A binder for the thiol:disulfide interchange protein DsbD from the Telluria group faces a mixed chemical problem. The site combines aromatic and aliphatic side chains, exposed loop backbone and charges of both signs, so a partner must cover nonpolar surface without stranding polar groups away from water.

The target sequence, possibly a single domain, is: MSFLSRTLVLPLVLCSLASSAGAVDDFLDPQAAFRFSARMADANTLEATWTIAEGYYMYRERFAFKADSAQLGAPHIPPGKMKFDETFNKEVEMYRHKVTIRVPVKAGGQYTLAATGQGCADKGLCYAPQTVTVQLSATGESAPRNKFGLPAAR

The starting design, a 67-residue minibinder that meets the target with two helices, is: QELEKKLAKYQQMMMDFIEEFFKRLLYGDDDDDDEREEEIEFRIDMMKKNYKFLKKLREKIKKKKQQ

Folding the sequences together gives this model.
């Protein structure tokens, strides 16, 4: 049993990277094609970033944000590239490489952000919407305190 | 064999896309009713793109079998 614990750790890590279906099948797994991260830029603003693999793009229209235990304002999505899409028969706004979206937030503490995005490969395969959840913590902003600085239920 | 394996994977991705669409339609959160019709239309257009891709892939597989 000891050879499994000592020798397989290194080969398993290397093999799992090599056995990733995305490289073998010409299309990345969704989480590799569209990678999400978020942080608090300041006490009242979160920054959500989609990092988009080469050969992929995401649609402006498909970005969405929800939060538990926080109140979100309107997202500030930067301008994307307009391109006519023959299937949609209209111009669509899309992003490559990276897009950072700032969202106003009011939270008293820790909260859960759910972010949704959707995109396609340049070669033509489109992915289902991808929702990622992260936990964030607001700093400095707390619920308004009552007259005594304590919750009503003392 | 490699192309047929890819076709099966992409067909499954299309089936997952359709399943997620019906889950959203039948059991989805209704908080955003004013955007719901645009979302449905967008999802339909995405399914059309995937159908066109799969159709092209089937034709490519047919051509390779003739070689």
């Amino acid at each position: 049993m000891s050879f499994l614990s000592r020798t397989l750790v290194l080969p398993l890590v290397l093999c799992s990277l090599a056995s990733s279906a995305g490289a073998v099948d010409d299309f990345l797994d969704p989480q590799a094609a569209f990678r999400f991260s978020a942080r608090m830029a300041d006490a009242n603003t979160l920054e959500a970033t989609w990092t988009i693999a080469e050969g992929y793009y995401m649609y402006r229209e498909r970005f969405a944000f929800k939060a538990d235990s926080a109140q979100l304002g309107a997202p500030h999505i930067p301008p994307g590239k307009m391109k006519f899409d023959e299937t949609f028969n209209k111009e669509v706004e899309m992003y490559r490489h990276k897009v950072t979206i700032r969202v106003p937030v009011k939270a008293g503490g820790q909260y859960t952000l759910a972010a949704t995005g959707q995109g396609c490969a340049d070669k033509g395969l489109c992915y289902a919407p991808q929702t990622v959840t992260v936990q964030l913590s607001a700093t400095g902003e707390s619920a308004p305190r009552n007259k005594f600085g304590l919750p009503a239920a003392r | 064999q490699e192309l047929e394996k890819k076709l099966a994977k992409y067909q499954q991705m299309m089936m997952d896309f359709i399943e997620e669409f019906f889950k959203r339609l039948l059991y989805g959160d209704d908080d955003d009713d004013d955007e719901r019709e645009e979302e449905i239309e967008f999802r339909i257009d995405m399914m059309k793109k995937n159908y066109k891709f799969l159709k092209k892939l089937r034709e490519k597989i047919k051509k390779k079998k003739q070689q």

All structures and effects on binding described here come from calculation rather than experiment. Each mutant is built from, and compared with, the best design so far, called the incumbent.

## Mutant 1: F53D

Binder Phe53, in helix 2, rests against target loop residues Phe27, Gly124 and Leu125. Replacing it with aspartate is predicted to be damaging. The mutant has no reliable pose, so its contacts cannot be read, but a small carboxylate is probably a poor partner for this nonpolar patch.

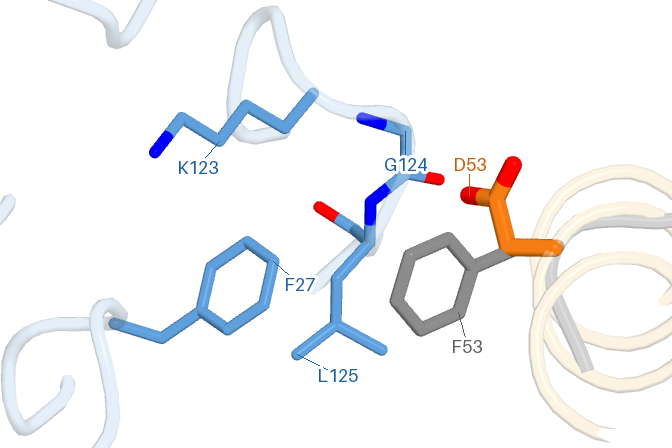
F53D, overlaid on the earlier design's pose, with the old side chain gray, the new one orange and target Phe27, Lys123, Gly124 and Leu125 blue. Dashes in these pictures mark polar contacts in a single prediction; only those that persist from model to model count as bonds in the text.

## Mutant 2: F17Y

In helix 1, binder Phe17 touches target Tyr127 and Ala128. Adding a hydroxyl is predicted to be tolerated, with no gain. Tyr17 keeps only the Ala128 contact, which suggests some latitude in how this ring sits.

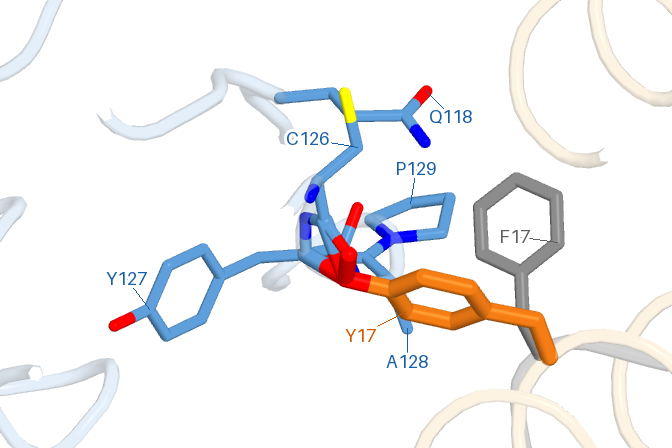
F17Y beside target Cys126, Tyr127, Ala128 and Pro129.

## Mutant 3: D29N

Binder Asp29 lies in a loop and has no lasting contact with the target. By the model, the asparagine mutant is about as likely to bind. Asn29 also stays clear, so the charge here seems to matter little.

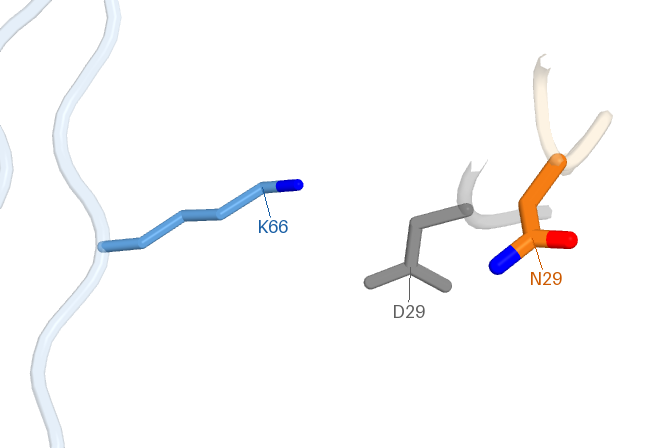
D29N with target Lys66.

## Mutant 4: F17W and K48Y

Binder Phe17, against target Tyr127 and Ala128, becomes tryptophan, while Lys48 in helix 2, against target Thr87, becomes tyrosine. The pair is predicted to be neutral. Trp17 spreads from Cys126 to Pro129, whereas Tyr48 only grazes Thr87. The effects may cancel, or both may be small.

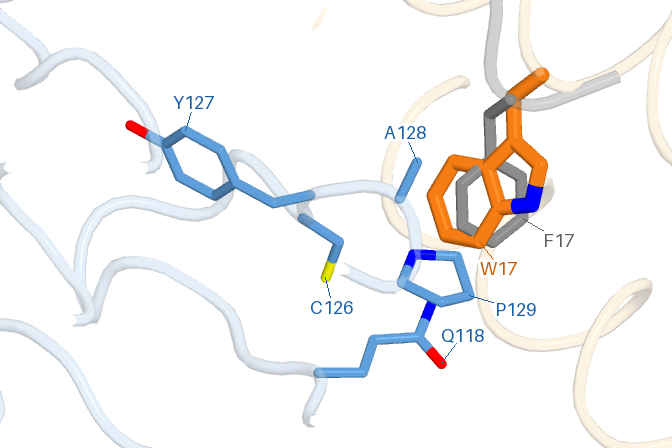
F17W beside target Cys126, Tyr127, Ala128 and Pro129.

## Mutant 5: E39D

Binder Glu39, in helix 2, forms a salt bridge with Arg62 in a target helix. Shortened by one methylene, it gives a mutant far more likely to bind, by the model, and this becomes the incumbent.

Asp39 keeps the bridge. In helix 1, binder Leu3 and Lys6 now touch target Val24, and Lys6 trades its Asp25 contact for a hydrogen bond to the Val24 backbone. The shorter acid may seat the whole binder differently, although the local contacts alone do not explain so large a gain.

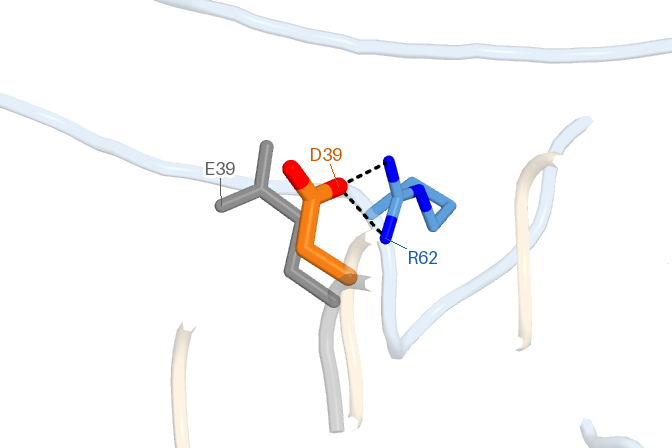
E39D with target Arg62.

## Mutant 6: D45I and N50F

In helix 2, binder Asp45 touches target Phe88, while Asn50 lies against target Cys126 and hydrogen-bonds to its backbone. Making both hydrophobic is predicted to be damaging. Ile45 reaches Thr87 as well as Phe88, but Phe50 leaves Cys126 for Leu125. Binder Lys6 and Lys9 also lose polar links to the target. The missing Cys126 bond is a plausible cause, though the two mutations are not separated.

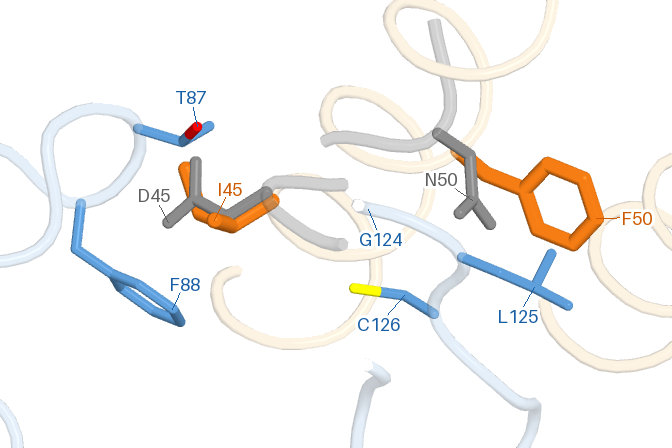
N50F and D45I near target Thr87, Phe88, Leu125 and Cys126.

## Mutant 7: N50L

Binder Asn50, with its bond to the target Cys126 backbone, is now changed alone to leucine. The mutant is less likely to bind, by the model. Leu50 merely brushes Leu125 and Cys126, and binder Lys6 and Lys9 again lose their bonds to target backbone. Leucine resembles asparagine in size but lacks its amide, so it probably leaves a backbone group without a partner.

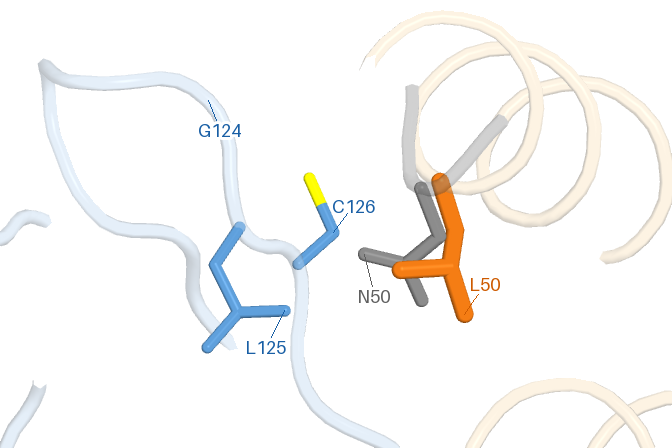
N50L beside target Gly124, Leu125 and Cys126.

## Mutant 8: F42L and F53V

Two rings in helix 2 become aliphatic: binder Phe42, among target Tyr59, Glu61, Arg62 and Phe88, and Phe53, on target Phe27, Gly124 and Leu125. The model predicts a damaging effect. Leu42 no longer reaches Glu61, Val53 loses Leu125, and other contacts shift. Smaller side chains probably cover these surfaces less well, but each mutation's share is unknown.

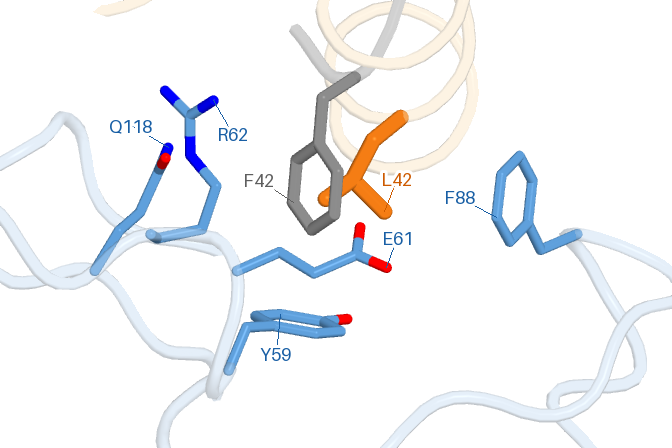
F42L among target Tyr59, Glu61, Arg62, Phe88 and Gln118.

## Mutant 9: F53M

Methionine replaces binder Phe53 on the same three target residues, Phe27, Gly124 and Leu125. By the model, binding becomes less likely. Met53 holds Gly124 and Leu125 but misses Phe27, and binder Lys6 and Lys9 lose their bonds to target backbone. Hydrophobicity alone seems insufficient, perhaps because a broad ring is needed to span both loops.

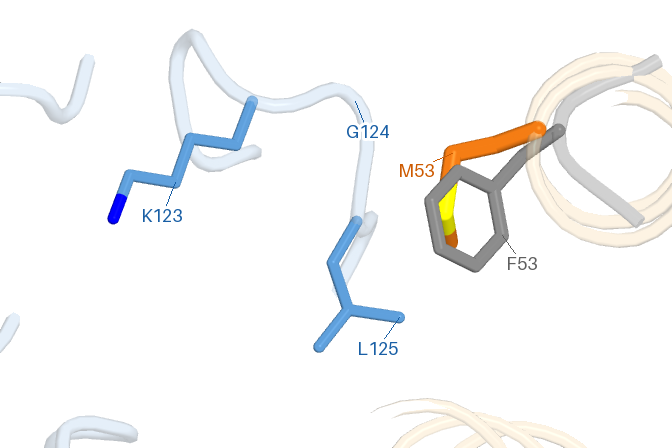
F53M near target Lys123, Gly124 and Leu125, with the old binder overlaid on the new pose.

## Mutant 10: K64T

Near the end of helix 2, binder Lys64 touches target Ala23. Threonine is predicted to be tolerated but no better. It skims Ser20 and Ala23, at a margin that apparently contributes little.

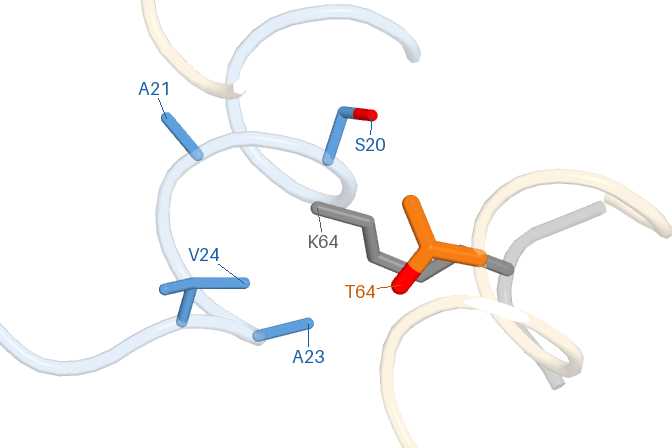
K64T near target Ser20, Ala21, Ala23 and Val24.

## Mutant 11: R43E and F53A

Binder Arg43, in helix 2, sits close to the like-charged target Arg62. Its charge is reversed, and Phe53 is trimmed to alanine where it meets target Phe27, Gly124 and Leu125. Together the mutations are predicted to be severely damaging.

Glu43 gains a salt bridge with Arg62 and touches Pro129, but Ala53 retains only Gly124, and helix 1 loses bonds to target Val24 and Asp25. Earlier results make the missing ring the likelier cause; the effect of R43E alone remains unknown.

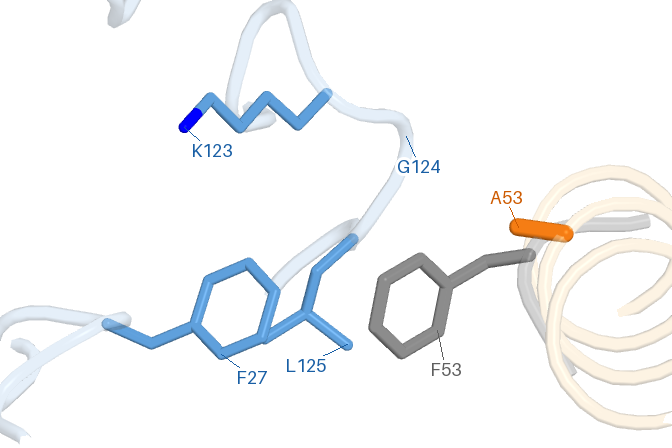
F53A near target Phe27, Lys123, Gly124 and Leu125.

## Mutant 12: D39Y

Binder Asp39, the salt-bridge partner of target Arg62, becomes tyrosine. This mutant is far less likely to bind, by the model. Tyr39 lies against Arg62 but cannot balance its charge. With mutant 5, this suggests that the position needs an acid, preferably a short one.

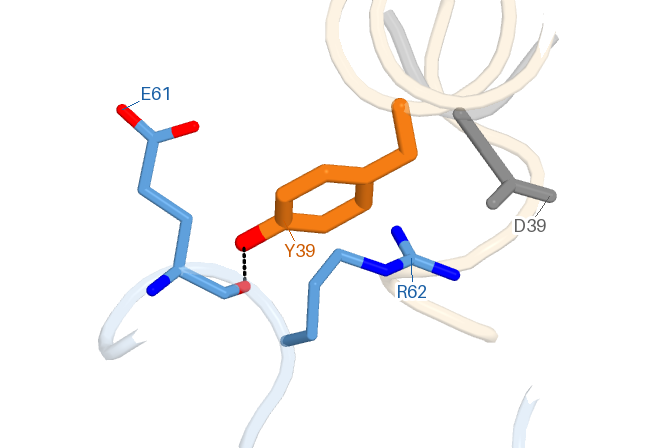
D39Y beside target Glu61 and Arg62.

## Mutant 13: L3M and Y10M

In helix 1, binder Leu3 touches target Val24, while Tyr10 touches Val24 and Phe27 and hydrogen-bonds to the Asp25 backbone. Methionine at both positions is predicted to be advantageous, and the mutant becomes the incumbent.

Met3 stays on Val24, and Met10 keeps only Phe27. Binder Lys9 gains a contact with target Asp29, while Met13 loses Leu125. Flexible side chains may suit this loop, but the contacts do not account for the gain, and neither mutation can be credited alone.

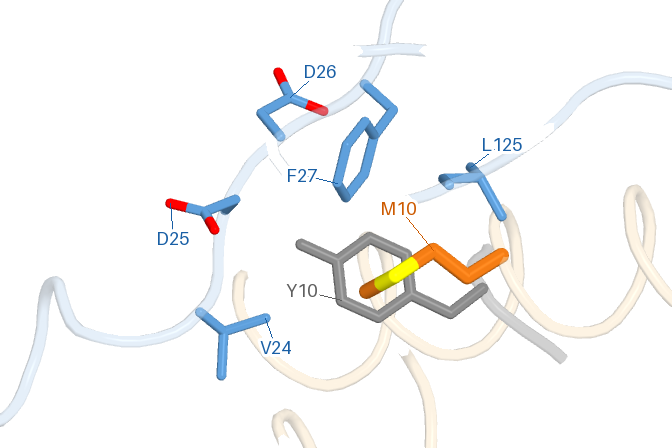
Y10M near target Val24, Asp25, Asp26, Phe27 and Leu125.

## Mutant 14: K49R

Binder Lys49, in helix 2, forms a salt bridge with target Asp85 and lies against Thr87, Phe88 and Cys126. With arginine in its place, the model makes binding far less likely.

Arg49 keeps the bridge and adds hydrogen bonds to Tyr57, Tyr59, Thr87 and the Gly124 backbone. However, it loses Phe88, and binder Met3 and Lys6 release target Val24. The bulkier guanidinium may make its bonds at the expense of the surrounding fit.

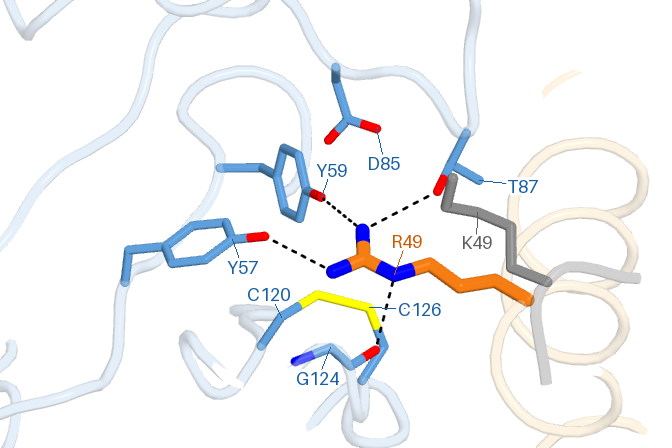
K49R among target Tyr57, Tyr59, Asp85, Thr87 and Gly124, with the old binder overlaid on the new pose.

## Mutant 15: M13V

Binder Met13, in helix 1, now touches only target Tyr127. Valine is predicted to be advantageous, and this mutant takes over as the incumbent. Val13 meets both Leu125 and Tyr127, and binder Glu20 gains target Ala128, although Met46 loses target Phe88 and Cys120. The compact branched side chain may let the helix settle more snugly against this loop.

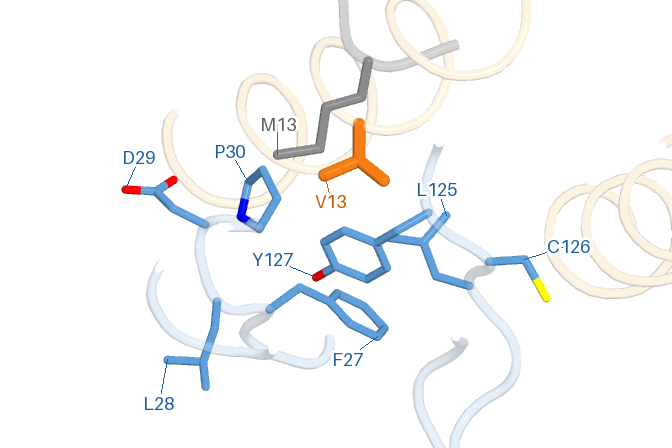
M13V near target Phe27, Leu125, Cys126 and Tyr127.

## Mutant 16: K49R with Val13

Arginine again replaces binder Lys49, which still pairs with target Asp85 and touches Thr87, Phe88 and Cys126. The mutation is predicted to be damaging, though less severely than before. Arg49 keeps the bridge and bonds to Tyr57, Tyr59 and Thr87 but once more loses Phe88, while binder Lys48 and Lys52 release Thr87. Extra hydrogen bonds apparently do not repay the disturbed packing.

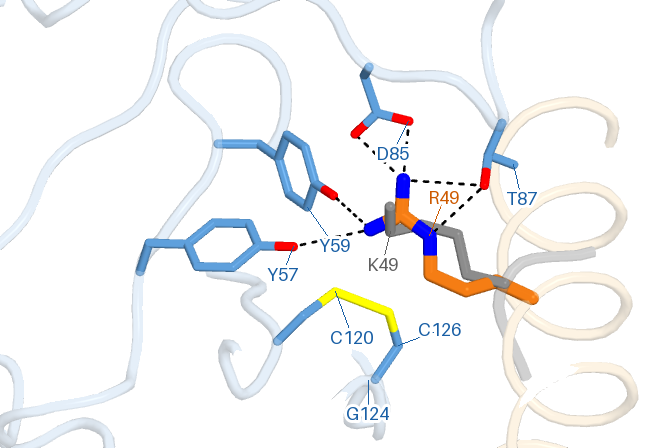
K49R among target Tyr57, Tyr59, Asp85, Thr87 and Cys126.

## Mutant 17: N50E and L57V

In helix 2, binder Asn50, bonded to the target Cys126 backbone, becomes glutamate, and Leu57, against target Val24, becomes valine. By the model, the pair makes binding less likely. Glu50 keeps both the bond and the packing at Cys126, whereas Val57 has no persistent contact. The cost could come from a partly buried charge, the lost Val24 contact, or both.

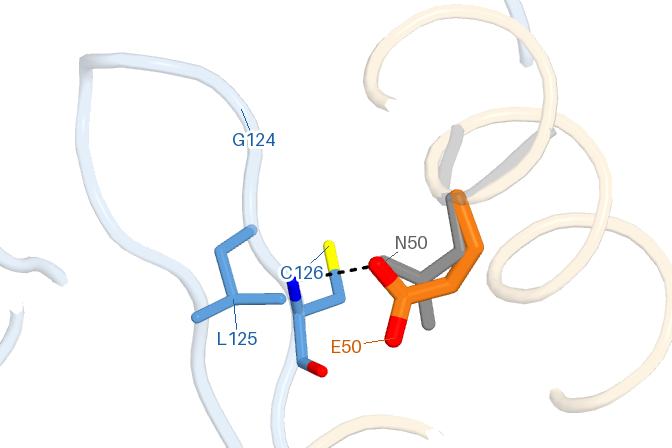
N50E beside target Gly124, Leu125 and Cys126.

## The final design

Mutant 15 is the best overall and, by the model, is far more likely to bind than the starting design, with a confidently predicted interface. It carries E39D, L3M, Y10M and M13V.

Its sequence is: QEMEKKLAKMQQVMMDFIEEFFKRLLYGDDDDDDEREEDIEFRIDMMKKNYKFLKKLREKIKKKKQQ

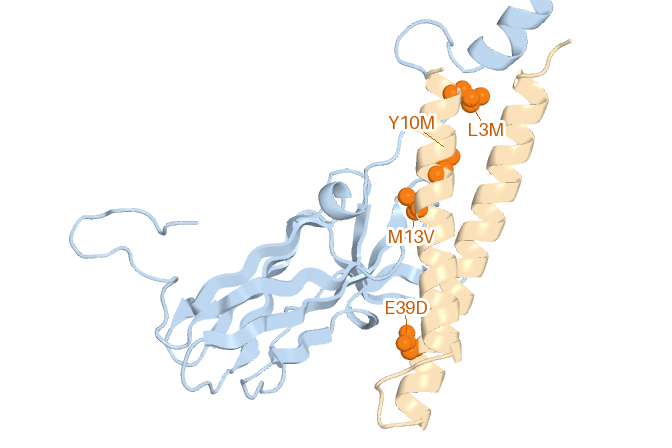
The final complex, with the target pale blue, the binder pale orange and side chains that differ from the start as orange spheres.

## What the target asks of a binder

The predictions favor four features in binder helix 2: a short acid at position 39 for target Arg62, lysine at 49 for Asp85 and Phe88, asparagine at 50 for the Cys126 backbone, and phenylalanine at 53 to span Phe27, Gly124 and Leu125. Binder Phe42 and Met46 cover target Tyr59 and nearby residues, and Leu57 covers Val24, though none was tested alone.

In helix 1, they favor methionines at 3 and 10, taken together, against target Val24 and Phe27, and valine at 13 against Leu125 and Tyr127. Binder Lys6 and Lys9 bond to the target's Val24 and Phe27 backbone, links often lost in poorer mutants. Position 17 appears to accept other aromatic rings, and 29 and 64 tolerate the polar replacements tried.

The predictions argue against a smaller or charged side chain at 53, a hydrophobe at 50, arginine at 49 and loss of the acid at 39. A new bond or contact seems worthwhile only when the rest of the interface keeps its fit.